User: The target is a tyrosine specific protein phosphatases domain-containing protein.

Target sequence: MQNANEIVPRVWLGNRFAAMDEKWLKENNVTVIFNCTKDLPFHPSMTTRYRVPVDDNLEPAEINNMTRWSPEIAYKVLREYKTGKTILIHCAAGMQRSAAVMTIFLITLTGETAPVLMSHIRRKRPITFVPQANFRKSIEYYDALYHTDIQPNIRK

Starting minibinder: QIDFEKILNSTDDVEYIFDPKKALSTEEELEKYKKFTIKKLRKLLFELYEESGITDQKPYKKLL

All structures and outcomes here are computed predictions, not experimental measurements.

Binder K34 hydrogen-bonds to target Y141, and the terminal L64 lies against target T110, E112, L117 and H120. Would K34->A/L64->A be expected to bind less well than the starting baseline?

Model: Yes, weaker binding is predicted. Neither alanine keeps a steady contact, probably because a methyl group is too short to reach.

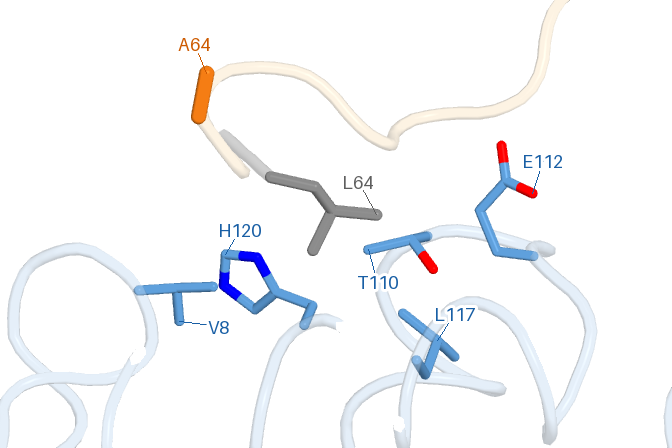
L64->A near target T110, L117 and H120, with the old side chain gray, the new orange and target residues blue. Each close-up shows one of several predicted models, with close polar atoms joined by dashes; the text goes by what most predictions agree on, which may be fewer bonds.

User: Binder Y33 hydrogen-bonds to target E72, Y49 touches target I154, E51 pairs with target K82, and L63 meets target V8 and P9. Would Y33->E/Y49->F/E51->L/L63->N likely compromise the hold?

Model: Unlikely; the predicted hold stays about the same, and the baseline stands. The K82 salt bridge goes, but E33 finds target W69 and N63 keeps the leucine's partners, suggesting some tolerance at these positions.

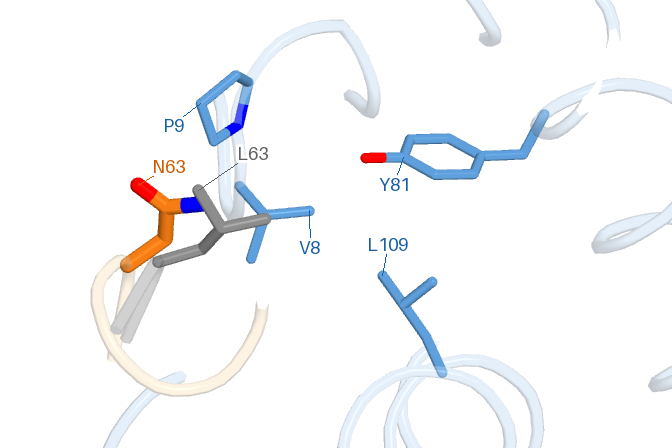
L63->N beside target V8 and P9.

User: In the binder's loop, Y16 touches target Y50, E72 and K76, and P20 target P53. Helical F46 meets target I154 and R155, while Q57 hydrogen-bonds to target T108 and Y146. Does Y16->H/P20->H/F46->K/Q57->N hold on as well as before?

Model: Yes, and even better by prediction, so it becomes the baseline. H16 retains backbone bonds to target R49 and R51, while H20 takes over hydrogen bonding to target E72. N57 keeps the Y146 bond, and K46 only grazes I154. The rearranged loop bonding may help, but no replacement is isolated.

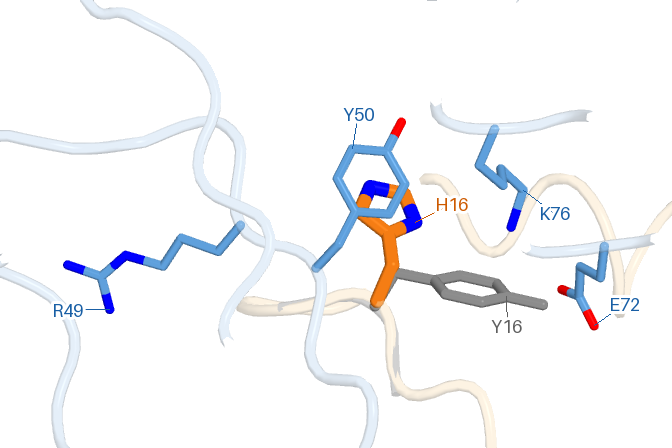
Y16->H beside target R49, Y50 and E72.

User: Binder I17 rests on target R51 and P53, and Y60 on target L109 and T110. After I17->M/Y60->W, how well is it predicted to bind?

Model: Probably about as well as before, leaving the baseline unchanged. M17's backbone bonds to target K76, and W60 covers the same two residues as tyrosine, so another aromatic ring seems acceptable.

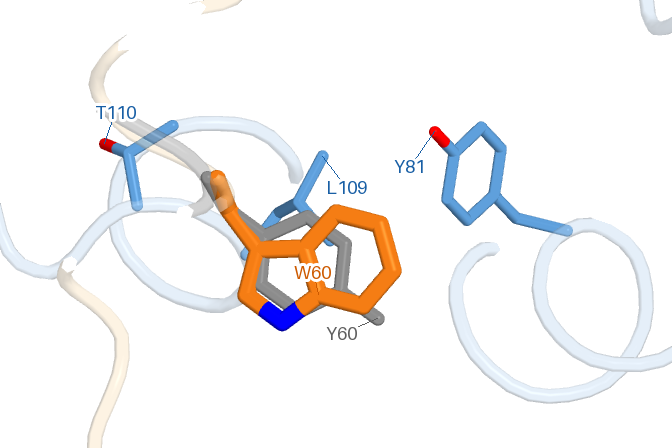
Y60->W beside target L109 and T110.

User: Binder E27 grazes target R68, and L41, in the second helix, sits among target A74, Y75, T108 and I150. Y60 and L63 cover target L109, T110, V8 and P9. Would weaker binding be expected from E27->V/L41->F/Y60->D/L63->K?

Model: Yes, far weaker binding is predicted, and no reliable bound arrangement emerges. Crowding at binder position 41 or charges on formerly hydrophobic contacts could be responsible.

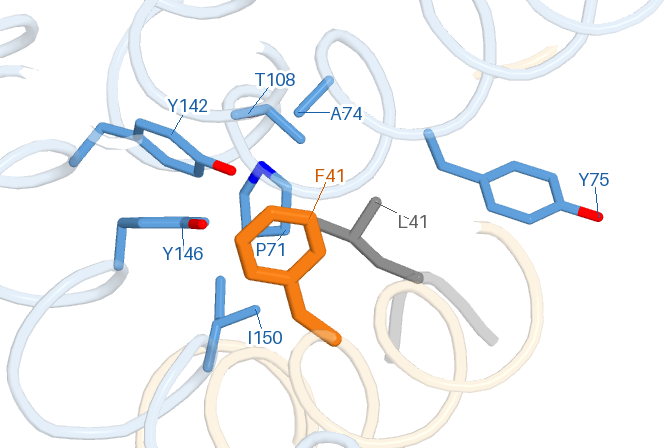
L41->F laid onto the earlier pose, among target A74, Y75, T108 and I150.

User: Binder Y33 bonds to target E72, and L64 lies against target T110, E112, L117 and H120. Would Y33->R/L64->Y likely compromise the hold?

Model: Yes, a severe loss is predicted. R33 forms a salt bridge with E72, but Y64 keeps only H120, and binder F18 loses its backbone bond to target W69. The new charge pair apparently cannot offset these losses.

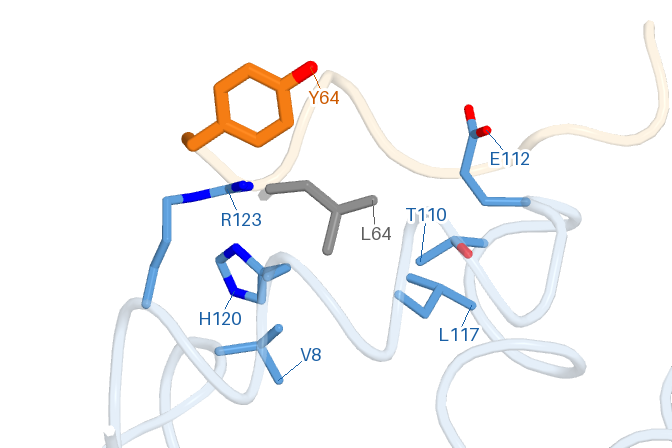
L64->Y near target T110, L117 and H120.

User: Binder K61 touches target T110 and pairs with target E112. Does Y33->R/K61->N, which also replaces that E72-bonded tyrosine, still hold on as well?

Model: No, its predicted hold is much weaker. R33 again pairs with E72, while N61 trades the salt bridge for a hydrogen bond. Both R33 variants lose the same loop contacts, hinting that arginine disturbs the binder's loop, though neither tests it alone.

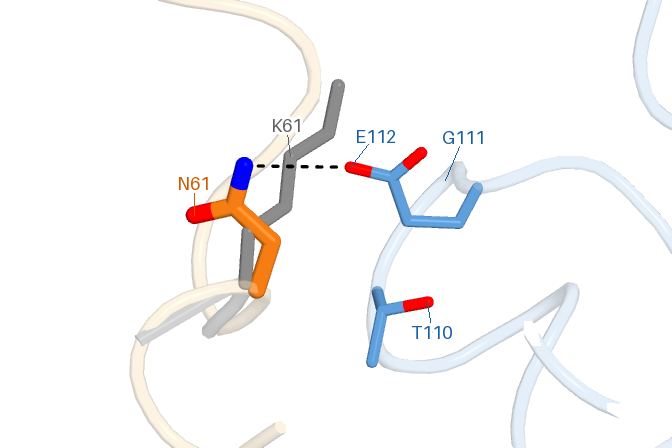
K61->N beside target T110 and E112.

User: Binder F18 nestles among target F34, Y50, R51, V52, W69, E72, I73 and K76. L8 and L41 both touch target Y75, and E51 pairs with target K82. After L8->I/F18->Q/L41->R/E51->F, how well is it expected to bind?

Model: Probably far less well, with no dependable placement on the target. Putting polar glutamine and charged arginine into two largely hydrophobic sites is a plausible cause.

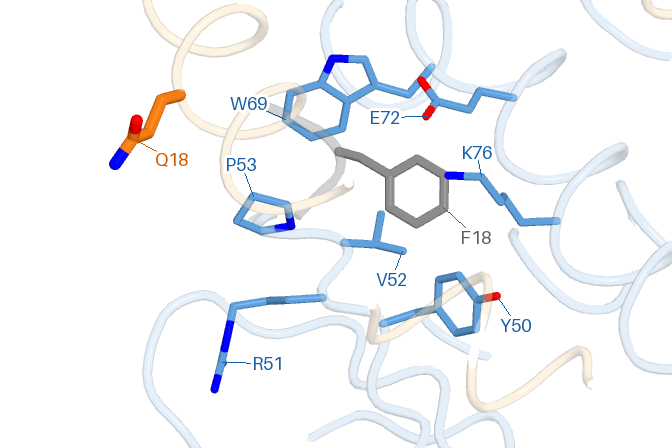
F18->Q laid onto the earlier pose, near target Y50, V52 and W69.

User: Binder I17 touches target R51 and P53, F18 and L41 fill those hydrophobic sites, and N57 bonds to target Y146. Would I17->Q/F18->E/L41->I/N57->Y be expected to bind less well?

Model: Yes, much weaker binding is predicted. I41 still packs against the target and Y57 keeps the Y146 bond, but Q17 and E18 make no lasting contact. Glutamate probably suits neither the hydrophobic pocket nor neighboring target E72.

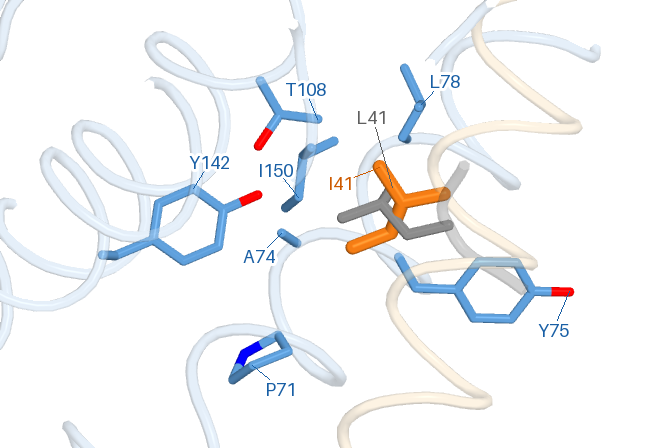
L41->I among target P71, Y75 and I150.

User: Binder L8 touches target E72, Y75 and K76, F18 fills its pocket, H20 bonds to target E72, and K46 grazes target I154. Would L8->A/F18->M/H20->R/K46->H likely compromise the hold?

Model: Yes, it is expected to weaken. A8 keeps only a backbone bond, M18 retains much of the pocket but no longer packs against target F34 and R51, and H46 remains peripheral. R20 pairs with E72 but approaches positive target K76. Reduced packing and repulsion may both contribute.

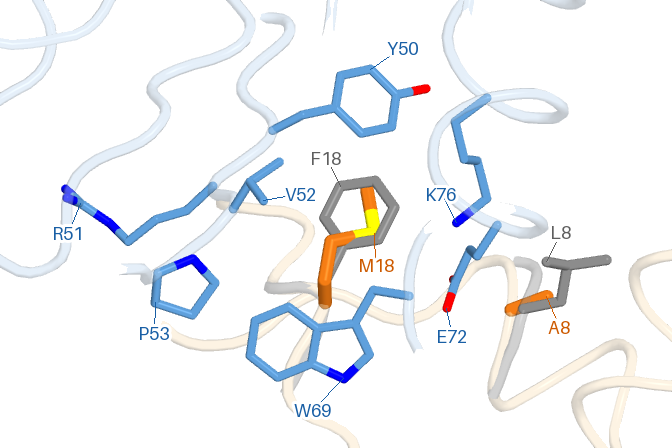
F18->M and L8->A, with target Y50, W69, E72 and K76.

User: In the second helix, binder K34 contacts target P71 and Y141, and L45 touches target L78, T108 and I154. Does K34->I/L45->M still hold on as well?

Model: Yes, just as well in the prediction; the baseline stays. I34 meets target R68, and M45 exchanges L78 for target Y146. Flexible, hydrophobic methionine seems a reasonable stand-in for leucine.

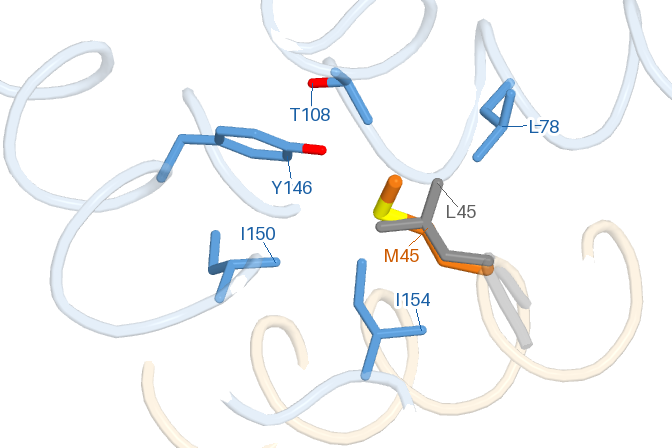
L45->M among target T108, Y146 and I154.

User: In the third helix, binder Y60 covers target L109 and T110, and K61 pairs with target E112. After Y60->F/K61->R, how well is it predicted to bind?

Model: Probably better than before, and this becomes the baseline. F60 preserves the ring's contacts, while R61 keeps the salt bridge and adds hydrogen bonds to the backbone of target T110 and G111. Arginine's extra donors may explain the gain, although the replacements are not separated.

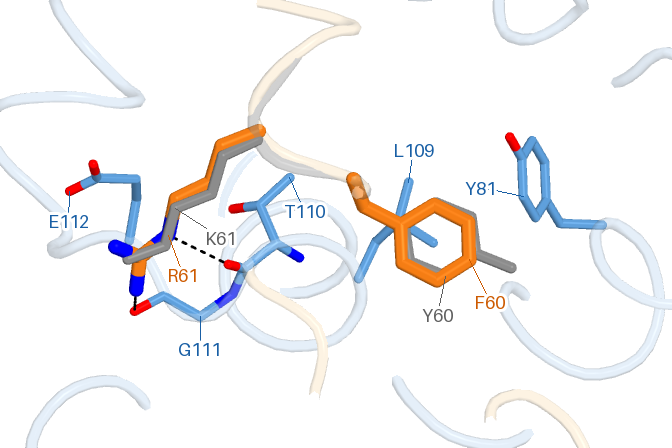
Y60->F and K61->R beside target L109, T110, G111 and E112.

User: Binder L8 touches target E72 and Y75, D19 target W69, Y49 target I154, and L64 target T110, L117 and H120. Would weaker binding be expected from L8->K/D19->F/Y49->W/L64->F?

Model: Yes, far weaker binding is predicted. W49 and F64 gain neighbors, but K8 merely brushes target R79, F19 disengages, and binder E15 loses its salt bridge to target R51. Disruption of the first helix and loop may outweigh the added packing.

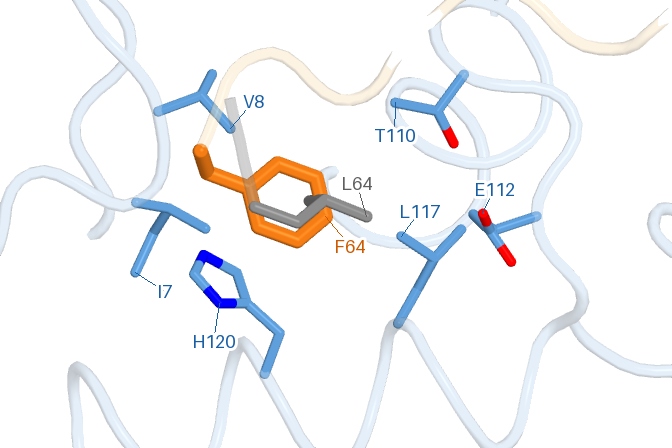
L64->F among target V8, T110, L117 and H120.

User: Binder F18 and L41 occupy their hydrophobic sites, L45 meets target L78, T108 and I154, and L48 touches target K82. Would F18->Y/L41->F/L45->W/L48->M likely compromise the hold?

Model: Yes, likely drastically, with no trustworthy complex predicted. Enlarging three closely packed side chains at once may overfill the interface.

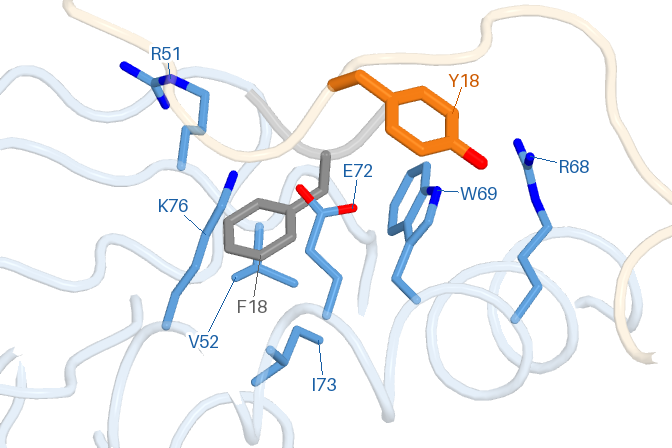
F18->Y near target V52, W69 and I73.

User: Binder R42 bonds to target D149 and rests on target N153 and I154, while F18 fills the pocket by target W69. Does F18->L/R42->I still hold on as well?

Model: No, it is predicted to hold far less well. L18 has no stable contact, and I42 touches target I150 and N153 but loses the D149 bonds. Giving up both an aromatic anchor and a salt bridge probably explains the drop.

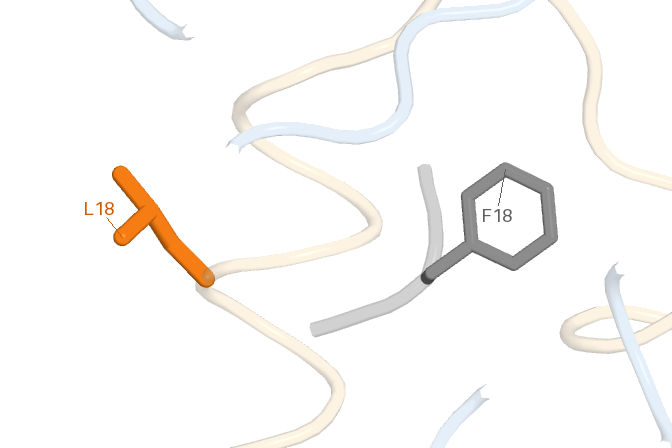
F18->L with the old binder laid onto the new pose and no target residue close enough to draw.

User: Binder H16 pairs its backbone with target R49 and R51, R42 bonds to target D149, and K46 and E47 graze target I154 and K82. After H16->P/R42->A/K46->R/E47->D, how well is it predicted to bind?

Model: Probably much less well. P16 shifts to target P53 and W69, and A42 loses D149, although R46 gains bonds to the target's backbone. Proline lacks an amide hydrogen, which plausibly breaks the strand-like pairing.

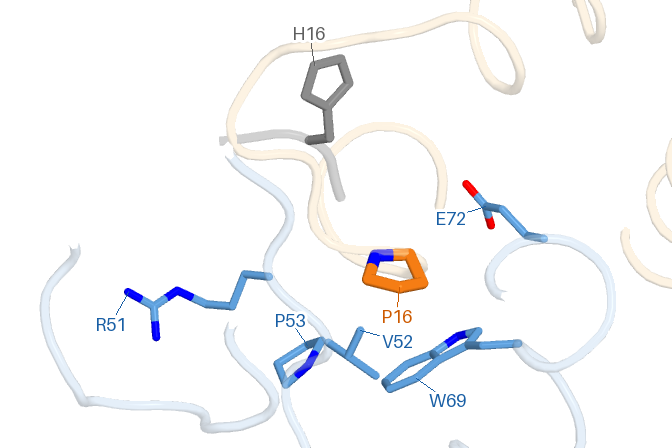
H16->P near target P53 and W69, with the old binder laid onto the new pose.

User: Binder K58 only brushes target T110, whereas F18 is surrounded by its pocket. Would F18->L/K58->E be expected to bind less well?

Model: Yes, weaker binding is predicted. L18 reaches only target P53, and E58 has no steady partner. Leucine again misses the pocket, suggesting that hydrophobicity alone is insufficient there.

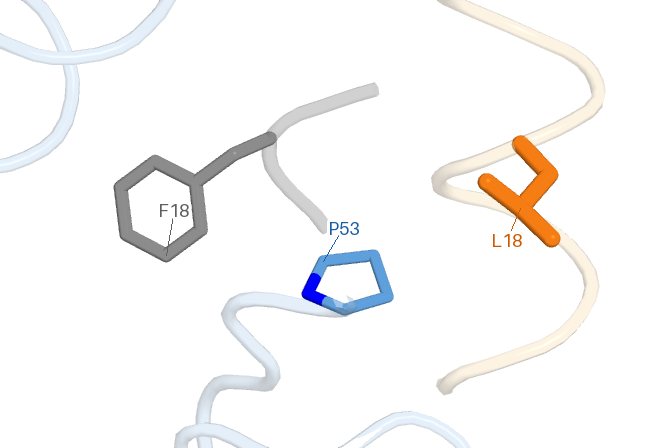
F18->L near target P53, with the old binder laid onto the new pose.

User: Binder Y33 bonds to target E72, and K58 skims target T110. Would Y33->N/K58->E likely compromise the hold?

Model: Yes, the modelled hold loosens. Neither new residue engages the target steadily. Losing the E72 bond is an incomplete explanation, since the variant containing Y33->E loses it without a predicted penalty.

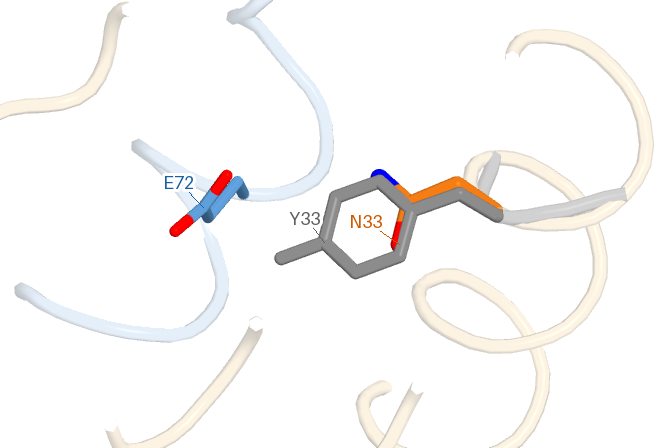
Y33->N near target E72.

User: Binder D19 rests on target W69, and R42 pairs with target D149. Does D19->E/R42->Y still hold on as well?

Model: No, a weaker hold is expected. E19 scarcely reaches W69, and Y42 touches only target N153. Neutral tyrosine cannot replace the salt bridge, which may account for the decline.

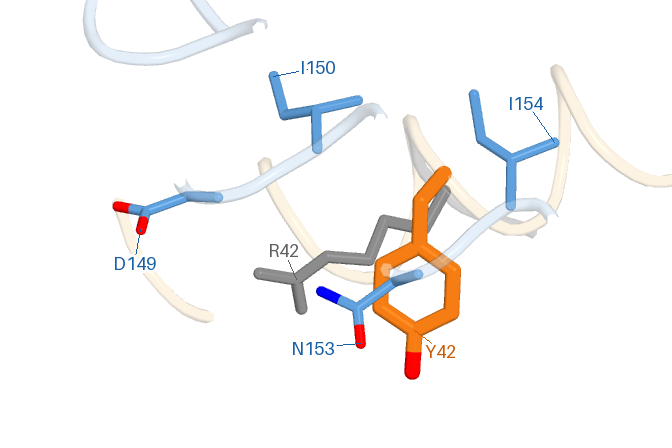
R42->Y near target D149 and N153.

User: Which design comes out best, and what does this target want from a binder?

Model: The best carries Y16->H/P20->H/F46->K/Q57->N and Y60->F/K61->R, and is predicted to bind far better than the start, with a confidently modelled interface.

Final sequence: QIDFEKILNSTDDVEHIFDHKKALSTEEELEKYKKFTIKKLRKLLKELYEESGITDNKPFRKLL

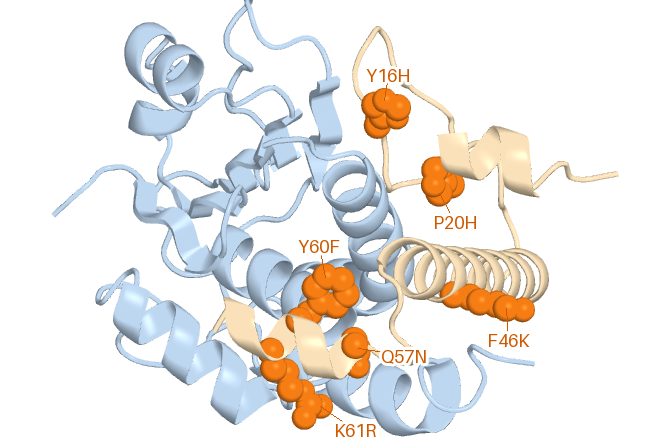
The final complex, with the target pale blue, the binder pale orange and side chains that differ from the start as orange spheres.

The predictions favor a binder loop with phenylalanine at 18, filling the pocket around target V52, W69 and I73. They also favor a backbone at 16 that can pair with target R49 and R51, and histidine at 20 and tyrosine at 33 bonding to target E72.

Along the second helix, they favor leucine at 41, leucine or methionine at 45, and arginine at 42 facing target D149. Toward the binder's end, they favor an aromatic ring at 60, arginine at 61 for target T110, G111 and E112, and leucine at 64.

The changes to avoid appear to be polar or smaller residues at 18, proline at 16, arginine at 33, bulky rings at 41 and 45, and loss of R42 or L64. Because every variant combines replacements, each of these preferences remains an inference.